Target, a DUF4145 domain-containing protein from Streptosporangiaceae: MQIWPARTIRELPSEVPEPIRDRFQEGSRCEGAAAYRGAAAMYRAAVEELCKERGATNYKLYDKIEELRGQLDGDLIFDLHETRMLGNDSVHDGLTYSPEEVANVAELIVEMTQTLYIEPAKKAAMREARKQRREAHKNGESPADS

Starting design, a 70-residue minibinder: NALARALRNGMIRYRIELRQLKRRLKQAGVSEEDAEARSAEFTREYQGGFRQFLRENFGDAAAALVDELF

The two are predicted to dock like this:
């Protein structure tokens, strides 16, 4: 009997909105169980939730991604389309999926969420901390300033 | 088909590694000038390896497609 080690479930931090995290983590569970067709479909669904969170309203994922072109830089639009193409193949074409292809799409989604959610949240937290330090300084007045 | 999948997969891998490299350089405090230089070096090295991989697995015509991707 082969006992697989507990597979590390890919997780997204709480800065990433829950609908995106939910789909992504289901995809990761599928990937861990070697259910690669299901993983690809769930990762595509995560990208679709990401586009919806950014304000896209078109029905087709391709059109959702194109709707965001003015908001997101071209590198990010390219990356979104790369994730779309894998997921689309999983639903309609019956193509086989290598573990490597599925893992690469998952990692690309992680990198996109770094750019869209995690890095901005860190930057906002740093700005707020600096603001609160400035307010504390004003309220505590240095001896030289009083 | 297999070539199209290899091209897509190779480009996705490139994009991931480039983003990770840039993040590491930013966290390490590397200047923008040095980060751009290191990123360009990584891109050239990746392109060369990807071209060789395609040549070995799909032939010279496939390897030539790498130049159109980058």
């Amino acid at each position: 009997m082969q006992i697989w080690p507990a597979r590390t479930i890919r997780e997204l931090p709480s800065e990433v909105p829950e609908p995106i995290r939910d789909r992504f983590q289901e995809g990761s569970r599928c990937e861990g169980a070697a259910a690669y067709r299901g993983a690809a479909a769930m990762y595509r669904a995560a990208v679709e939730e990401l586009c919806k969170e950014r304000g896209a309203t078109n029905y087709k994922l391709y059109d959702k991604i194109e709707e965001l072109r003015g908001q997101l830089d071209g590198d990010l639009i390219f990356d979104l389309h790369e994730t779309r193409m894998l997921g689309n193949d999983s639903v309609h074409d019956g193509l086989t999926y290598s573990p490597e292809e599925v893992a690469n799409v998952a990692e690309l989604i992680v990198e996109m969420t770094q750019t869209l959610y995690i890095e901005p949240a860190k930057k906002a937290a740093m700005r707020e901390a600096r603001k609160q330090r400035r307010e504390a300084h004003k309220n505590g007045e240095s001896p030289a300033d009083s | 088909n297999a070539l199209a999948r290899a091209l897509r997969n190779g480009m996705i891998r490139y994009r991931i590694e480039l983003r990770q490299l840039k993040r590491r350089l930013k966290q390490a405090g590397v200047s923008e000038e040095d980060a751009e230089a290191r990123s360009a070096e990584f891109t050239r090295e990746y392109q060369g390896g990807f071209r060789q991989f395609l040549r070995e697995n799909f032939g010279d015509a496939a390897a030539a497609l790498v130049d159109e991707l980058f």

The site is a mostly helical surface of the target, running from Asp75 to Glu119. It is rich in acidic residues, with hydrophobic ones such as Phe78, Met85 and Leu108 among them, and the binder meets it with helix 1. All structures and binding outcomes here are computed predictions, not measurements. Each round makes one or more substitutions in the best design so far, called the incumbent, and is judged against it.

Round 1. How is predicted binding affected by R5L+R8D?

Result: Negatively. The binder's Arg5 forms a salt bridge with target Glu101 and a hydrogen bond to the backbone of Thr96; leucine trades these for packing against Val91 and His92. Aspartate at binder position 8 still touches target Met85, but loses the salt bridge to Asp89 and puts a negative charge near Glu82. Either substitution could account for the decline.

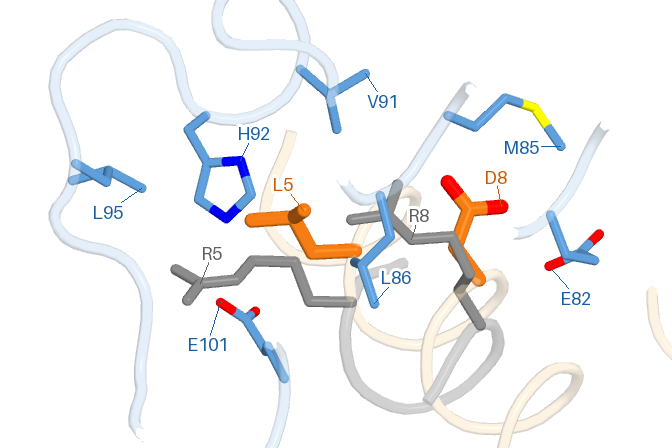
R5L+R8D near target Glu82, Met85, Val91, His92 and Glu101, with old side chains in gray, new ones in orange and target residues in blue. The close-ups each come from a single predicted structure, whose polar contacts are dashed; some don't hold up in repeat predictions, and the text doesn't count them.

Round 2. Is binding to the target predicted to diminish in the R5F variant?

Result: Yes, it is. Phenylalanine rests against target Ser98 and Glu101, but its ring can supply neither arginine's salt bridge nor its hydrogen bond. The binder's Arg8 picks up a salt bridge to target Glu101, apparently without making up the loss.

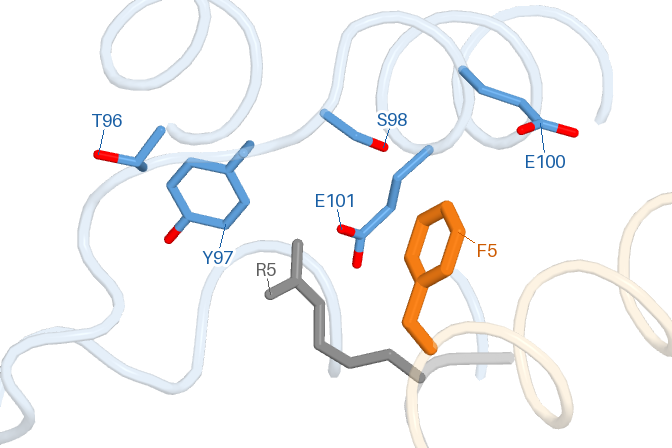
R5F beside target Thr96, Ser98 and Glu101.

Round 3. After R5N, is the binder expected to hold the target more or less avidly?

Result: Less avidly, it seems. Asparagine is polar but short and neutral, and only grazes target Glu101. Binder Arg8 again pairs with that glutamate, while binder Ile12 loses contact with target Glu82. Polarity alone appears insufficient at position 5.

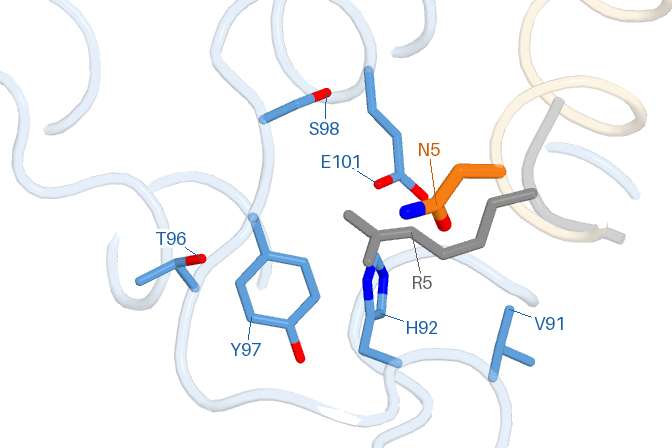
R5N beside target His92, Thr96 and Glu101.

Round 4. In brief, what is the expected effect of R23H on binding?

Result: It is expected to diminish binding. Farther along helix 1, Arg23 forms a salt bridge with target Glu111 and lies against Gln114. Histidine, shorter and mostly uncharged, makes no lasting contact, which suggests that reach or charge matters here. The binder's Asn9 also loses its packing against target Glu101.

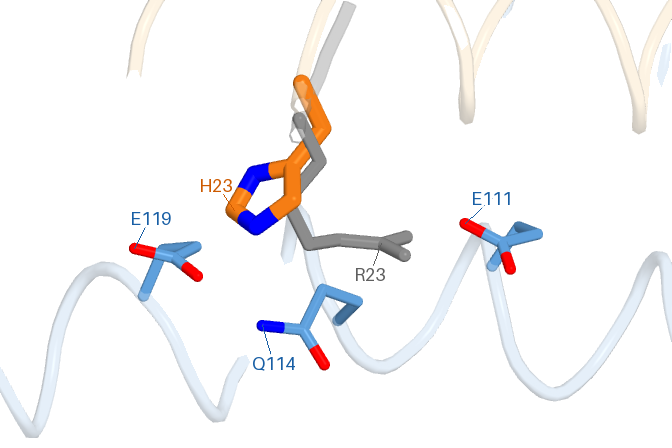
R23H with target Glu111, Gln114 and Glu119.

Round 5. Would I16W make the binder better?

Result: Probably not; the prediction is far worse. The binder's Ile16 sits mid-interface against target Asn104, Glu107 and Leu108. The variant cannot be placed reliably on the target, so its contacts are unknown, but tryptophan is plausibly too bulky for this space.

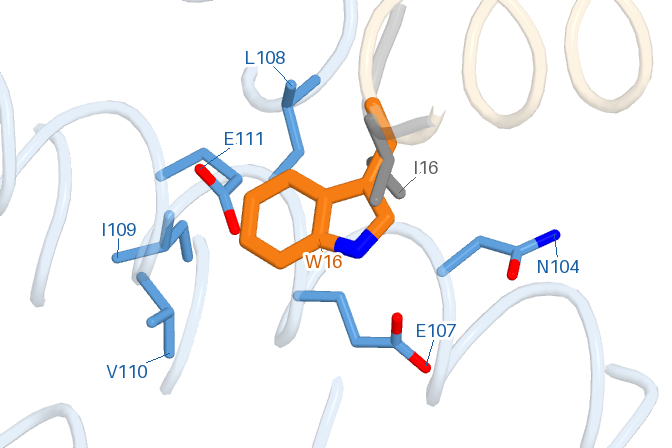
I16W laid onto the incumbent's pose, near target Asn104, Glu107 and Leu108.

Round 6. How does R15G affect modelled binding?

Result: Negatively. The binder's Arg15 forms salt bridges with target Asp75 and Asp79, hydrogen-bonds to the Asp75 backbone and leans on Phe78. Glycine has no side chain to do any of this, and its flexibility may also destabilize the helix.

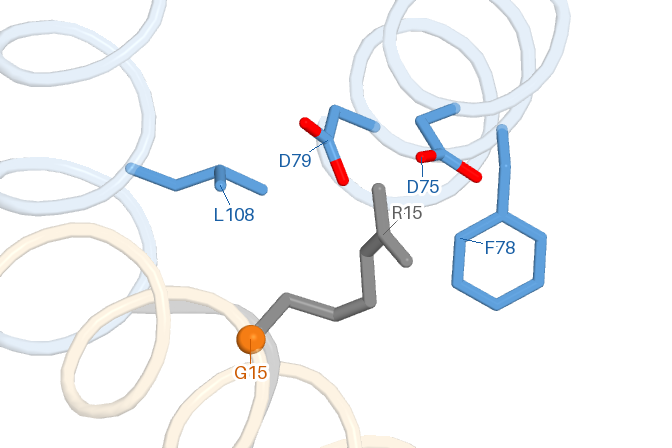
R15G facing target Asp75, Phe78 and Asp79.

Round 7. Is predicted binding diminished in the R19E+Q20D variant?

Result: Yes, greatly. In the incumbent, Arg19 pairs with target Asp79, touches Glu111 and hydrogen-bonds to Thr115, while binder Gln20 hydrogen-bonds to target Glu111. No dependable arrangement emerges for the variant. Repulsion between the new carboxylates and this acidic patch is a likely cause, though the share of each substitution is unknown.

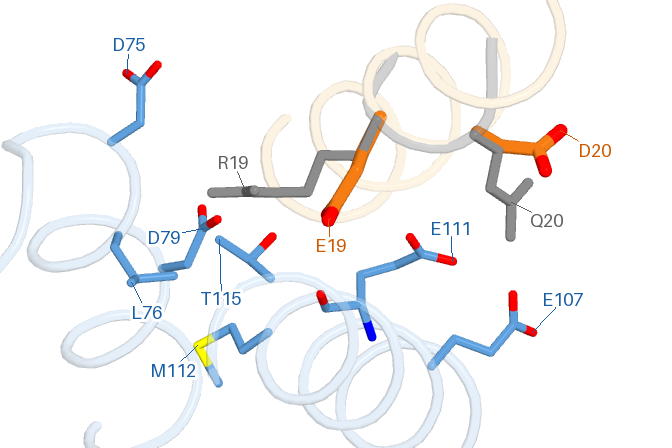
R19E+Q20D laid onto the incumbent's pose, near target Asp79, Glu111 and Thr115.

Round 8. After R5A+R19K, does the modelled binder bind more or less avidly?

Result: Less avidly, it seems. Alanine at position 5 has no consistent contact with the target. Lysine at 19 keeps the salt bridge to target Asp79 but gives up the contacts with Glu111 and Thr115. Since losing binder Arg5 is costly in earlier rounds, this pair says little about lysine alone.

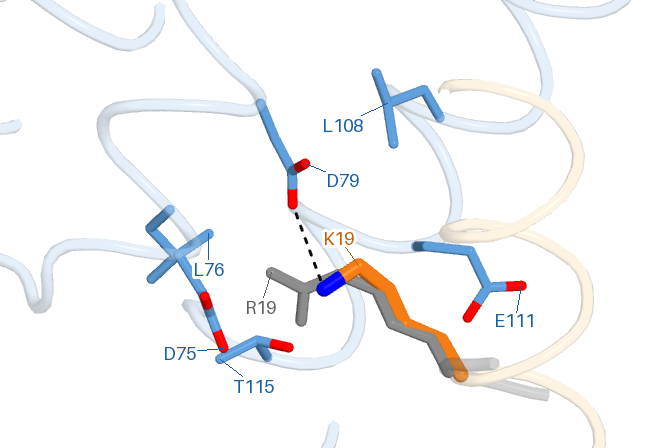
R19K near target Asp79, Glu111 and Thr115.

Round 9. What effect on binding should be expected from R13N?

Result: A large loss is expected. The binder's Arg13 hydrogen-bonds to target Asn104 and forms a salt bridge with Glu107. With asparagine there, the binder's placement becomes uncertain. A short, neutral amide presumably cannot span the same partners, and it offers the glutamate no opposite charge.

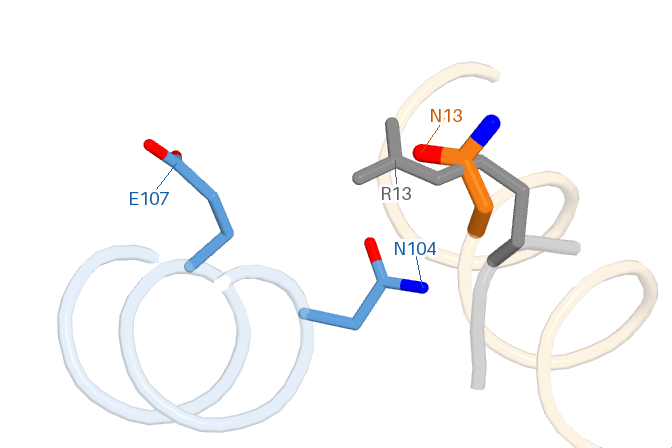
R13N with target Asn104 and Glu107.

Round 10. Would R23M improve the binder?

Result: Probably not; predicted binding looks far worse. Methionine retains much of arginine's length but cannot form the salt bridge to target Glu111, and no trustworthy complex is found. Together with R23H, this points to a need for positive charge. The contacts do not explain why methionine fares worse than histidine.

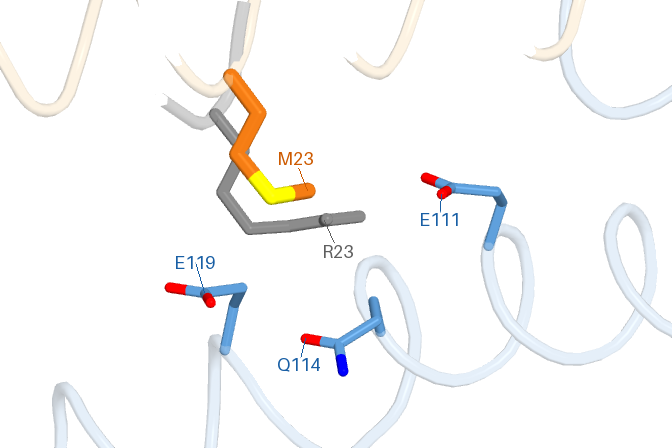
R23M with target Glu111, Gln114 and Glu119.

Round 11. How is computed binding affected by I16N?

Result: Very negatively. Asparagine replaces the hydrophobic side chain that lies against target Leu108, Asn104 and Glu107, and the variant has no well-defined position on the target. Burying an amide without suitable hydrogen-bond partners is costly, so position 16 seems sensitive to polarity as well as bulk.

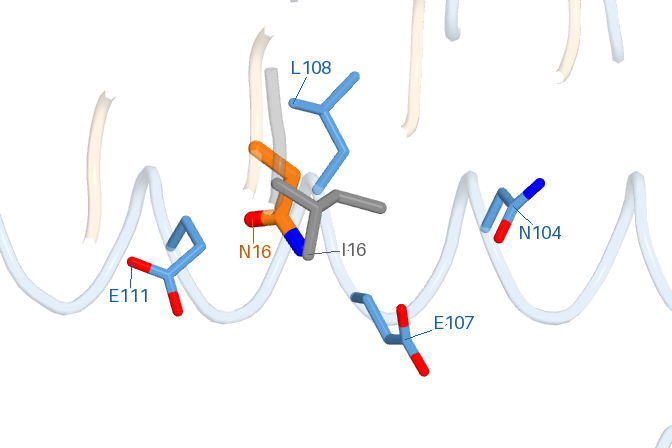
I16N among target Asn104, Glu107 and Leu108.

Round 12. Is binding expected to diminish in the N9R+I12A variant?

Result: Yes, sharply. The binder's Asn9 hydrogen-bonds to target Glu100 and Asn104, and its Ile12 nestles against target Glu82, Asn104 and Leu108. The variant yields no credible pose. Alanine may leave a cavity and arginine may crowd its neighbors, but the two effects cannot be separated.

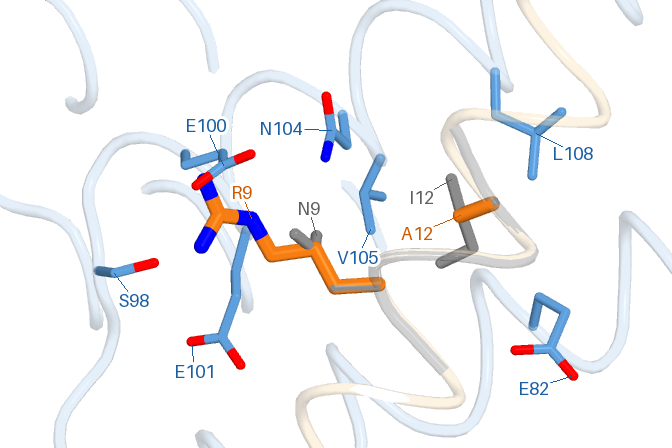
N9R+I12A laid onto the incumbent's pose, near target Glu82, Glu100, Asn104 and Leu108.

Round 13. After I12Y, is predicted binding more or less avid?

Result: Much less avid, it seems. Tyrosine puts a large ring and a hydroxyl where isoleucine fits between target Glu82, Asn104 and Leu108. Crowding is a reasonable inference, although the modelled complex is too uncertain to show it.

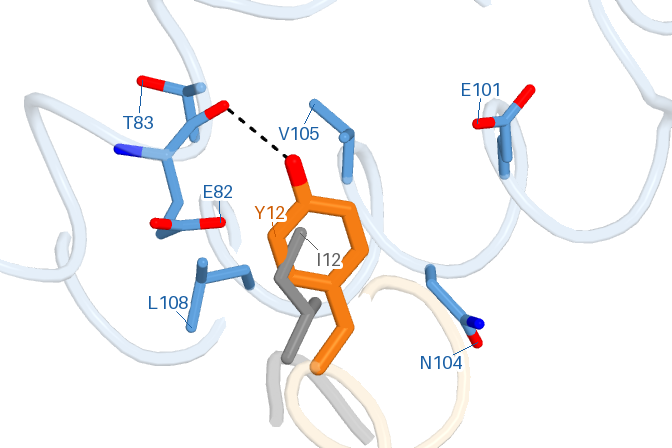
I12Y among target Glu82, Asn104 and Leu108.

Round 14. Briefly, what is I16L expected to do to binding?

Result: It is expected to weaken it. Leucine keeps the contact with target Glu107 but loses Asn104 and Leu108. It matches isoleucine in size and is similarly hydrophobic, which may be why it costs less than tryptophan or asparagine. The remaining penalty suggests that the position of the branch matters too.

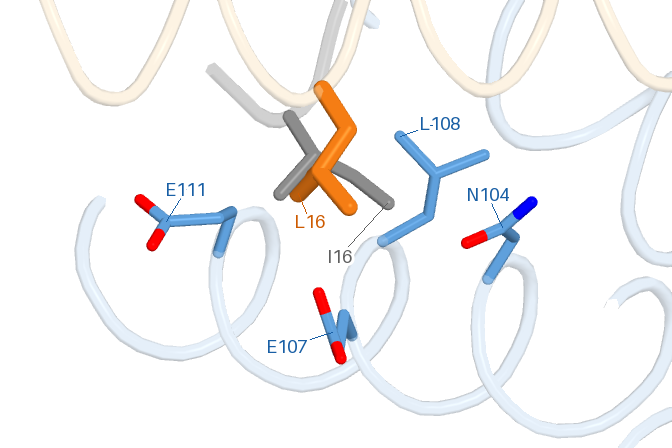
I16L among target Asn104, Glu107 and Leu108.

Round 15. Would K26R+E68I make the binder better?

Result: Probably, yes; predicted binding improves, and this variant replaces the starting design as the incumbent. Lys26 in helix 1 has no stable target contact, whereas arginine there forms a salt bridge with target Glu119. Binder Arg23 now touches that glutamate too, while binder Asn9 loses its packing against target Glu101. Position 68, in binder helix 3, has no steady contact before or after. The new salt bridge is the more evident explanation, but neither substitution is tested alone.

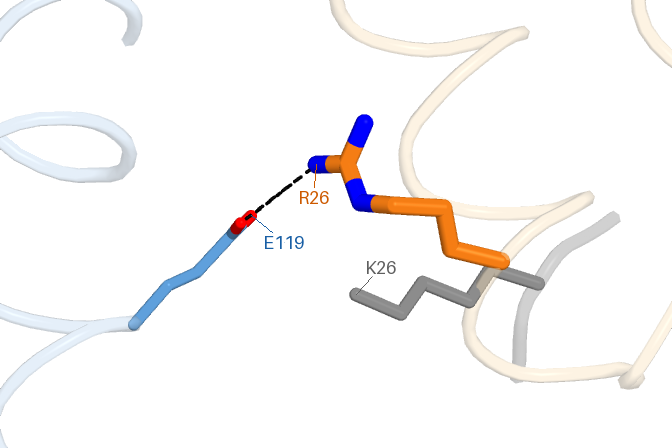
K26R with target Glu119.

Round 16. How is predicted binding affected by R5H+N9R?

Result: Negatively, so the incumbent stays. Histidine touches target Val91 and Glu101, with a hydrogen bond to the glutamate in place of the salt bridge. Arginine at 9 exchanges hydrogen bonds to target Glu100 and Asn104 for packing and a salt bridge with Glu100. Binder Ile12 also loses target Glu82. The new contacts apparently do not repay the losses, and either substitution may be responsible.

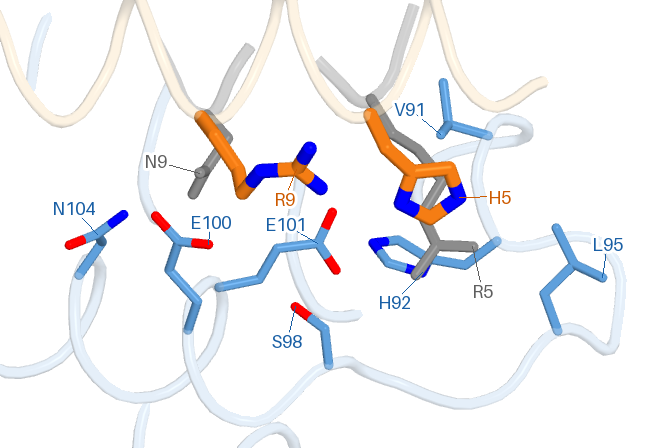
R5H+N9R near target Val91, Glu100, Glu101 and Asn104.

Round 17. Is modelled binding diminished in the R19Y variant?

Result: No; it is predicted to be enhanced, and R19Y joins the incumbent. Tyrosine replaces the salt bridge to target Asp79 with a hydrogen bond and lies against Asp79, Leu108 and Glu111, giving up the bond to Thr115. Elsewhere, binder Arg13 gains packing against target Asn104, binder Asn9 loses its hydrogen bond to that residue, and binder Arg23 parts from target Gln114 and Glu119. A ring that covers hydrophobic surface while its hydroxyl satisfies the aspartate seems to outweigh these losses.

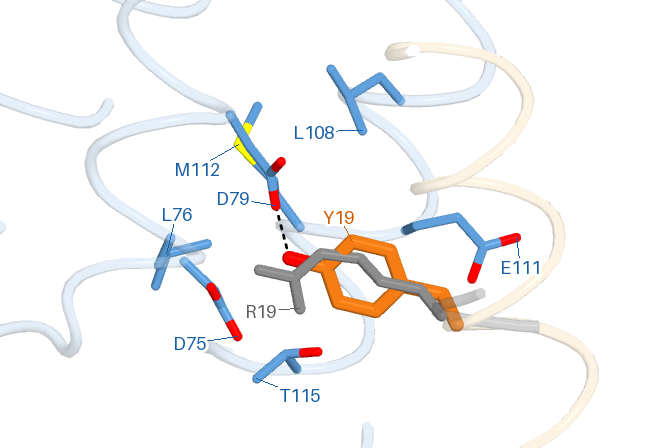
R19Y near target Asp79, Leu108 and Glu111.

Round 18. After R15K, should the binder be expected to bind more or less avidly?

Result: Far less avidly, by prediction. The incumbent's Arg15 bridges target Asp75 and Asp79 while resting on Phe78. Lysine keeps the charge, yet the variant cannot be positioned with confidence. Arginine's broad, flat guanidinium group may be needed to engage both acids. Glycine's milder penalty is unexplained by the contacts, and comes against a different incumbent.

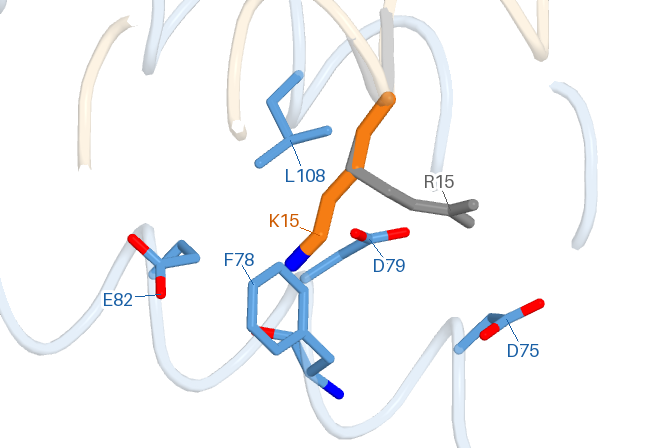
R15K laid onto the incumbent's pose, near target Asp75, Phe78 and Asp79.

Round 19. In short, what is the expected effect of R8I on binding?

Result: It is expected to enhance binding, and the substitution is kept. Binder position 8 gives up a salt bridge with target Asp89 and instead packs against Met85 and Leu86, a hydrophobic patch that plausibly suits isoleucine better. Binder Asn9 gains hydrogen bonds to target Glu101 and Asn104, which may also help, while binder Gln20 loses its bond to target Glu111.

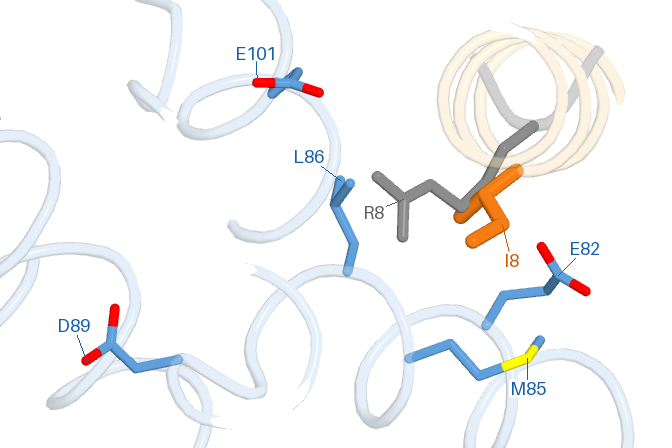
R8I near target Met85, Leu86 and Asp89.

The best design overall carries R8I+R19Y+K26R+E68I. It is predicted to bind far better than the starting design, and its interface is modelled with confidence.

Final sequence: NALARALINGMIRYRIELYQLKRRLRQAGVSEEDAEARSAEFTREYQGGFRQFLRENFGDAAAALVDILF

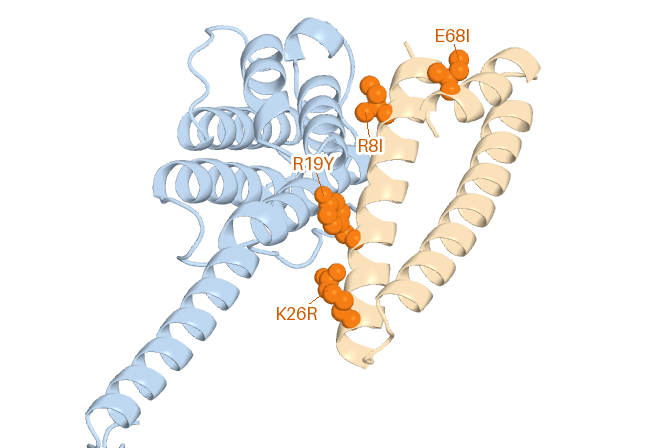
The whole final complex, with the target in pale blue, the binder in pale orange and the side chains of R8I+R19Y+K26R+E68I as orange spheres.

Against this target, the predictions favor a helix with a closely fitted hydrophobic center and arginines that reach the surrounding acids. The center is isoleucine at binder positions 12 and 16, against target Asn104 and Leu108. Arginine is favored at binder position 5 for target Glu101, at 13 for Glu107, at 15 for the Asp75 and Asp79 patch, and at 23 for Glu111. Binder Asn9 adds hydrogen bonds, though it is never varied alone. Arginine at 26 is less certain, since it arrives together with E68I and its salt bridge is absent from the final interface.

Not every salt bridge appears worth keeping. Where hydrophobic target surface is within reach, the predictions prefer isoleucine at binder position 8, against target Met85 and Leu86, and tyrosine at 19, covering target Leu108 while hydrogen-bonding to Asp79. They disfavor large aromatic rings at binder positions 12 and 16, a polar residue at 16, and neutral replacements at 5, 13, 15 and 23. New acids facing this acidic site also look unwise, although they are tested only in paired substitutions. Even conservative changes such as I16L and R15K lower predicted binding, so side-chain shape deserves as much attention as charge and hydrophobicity.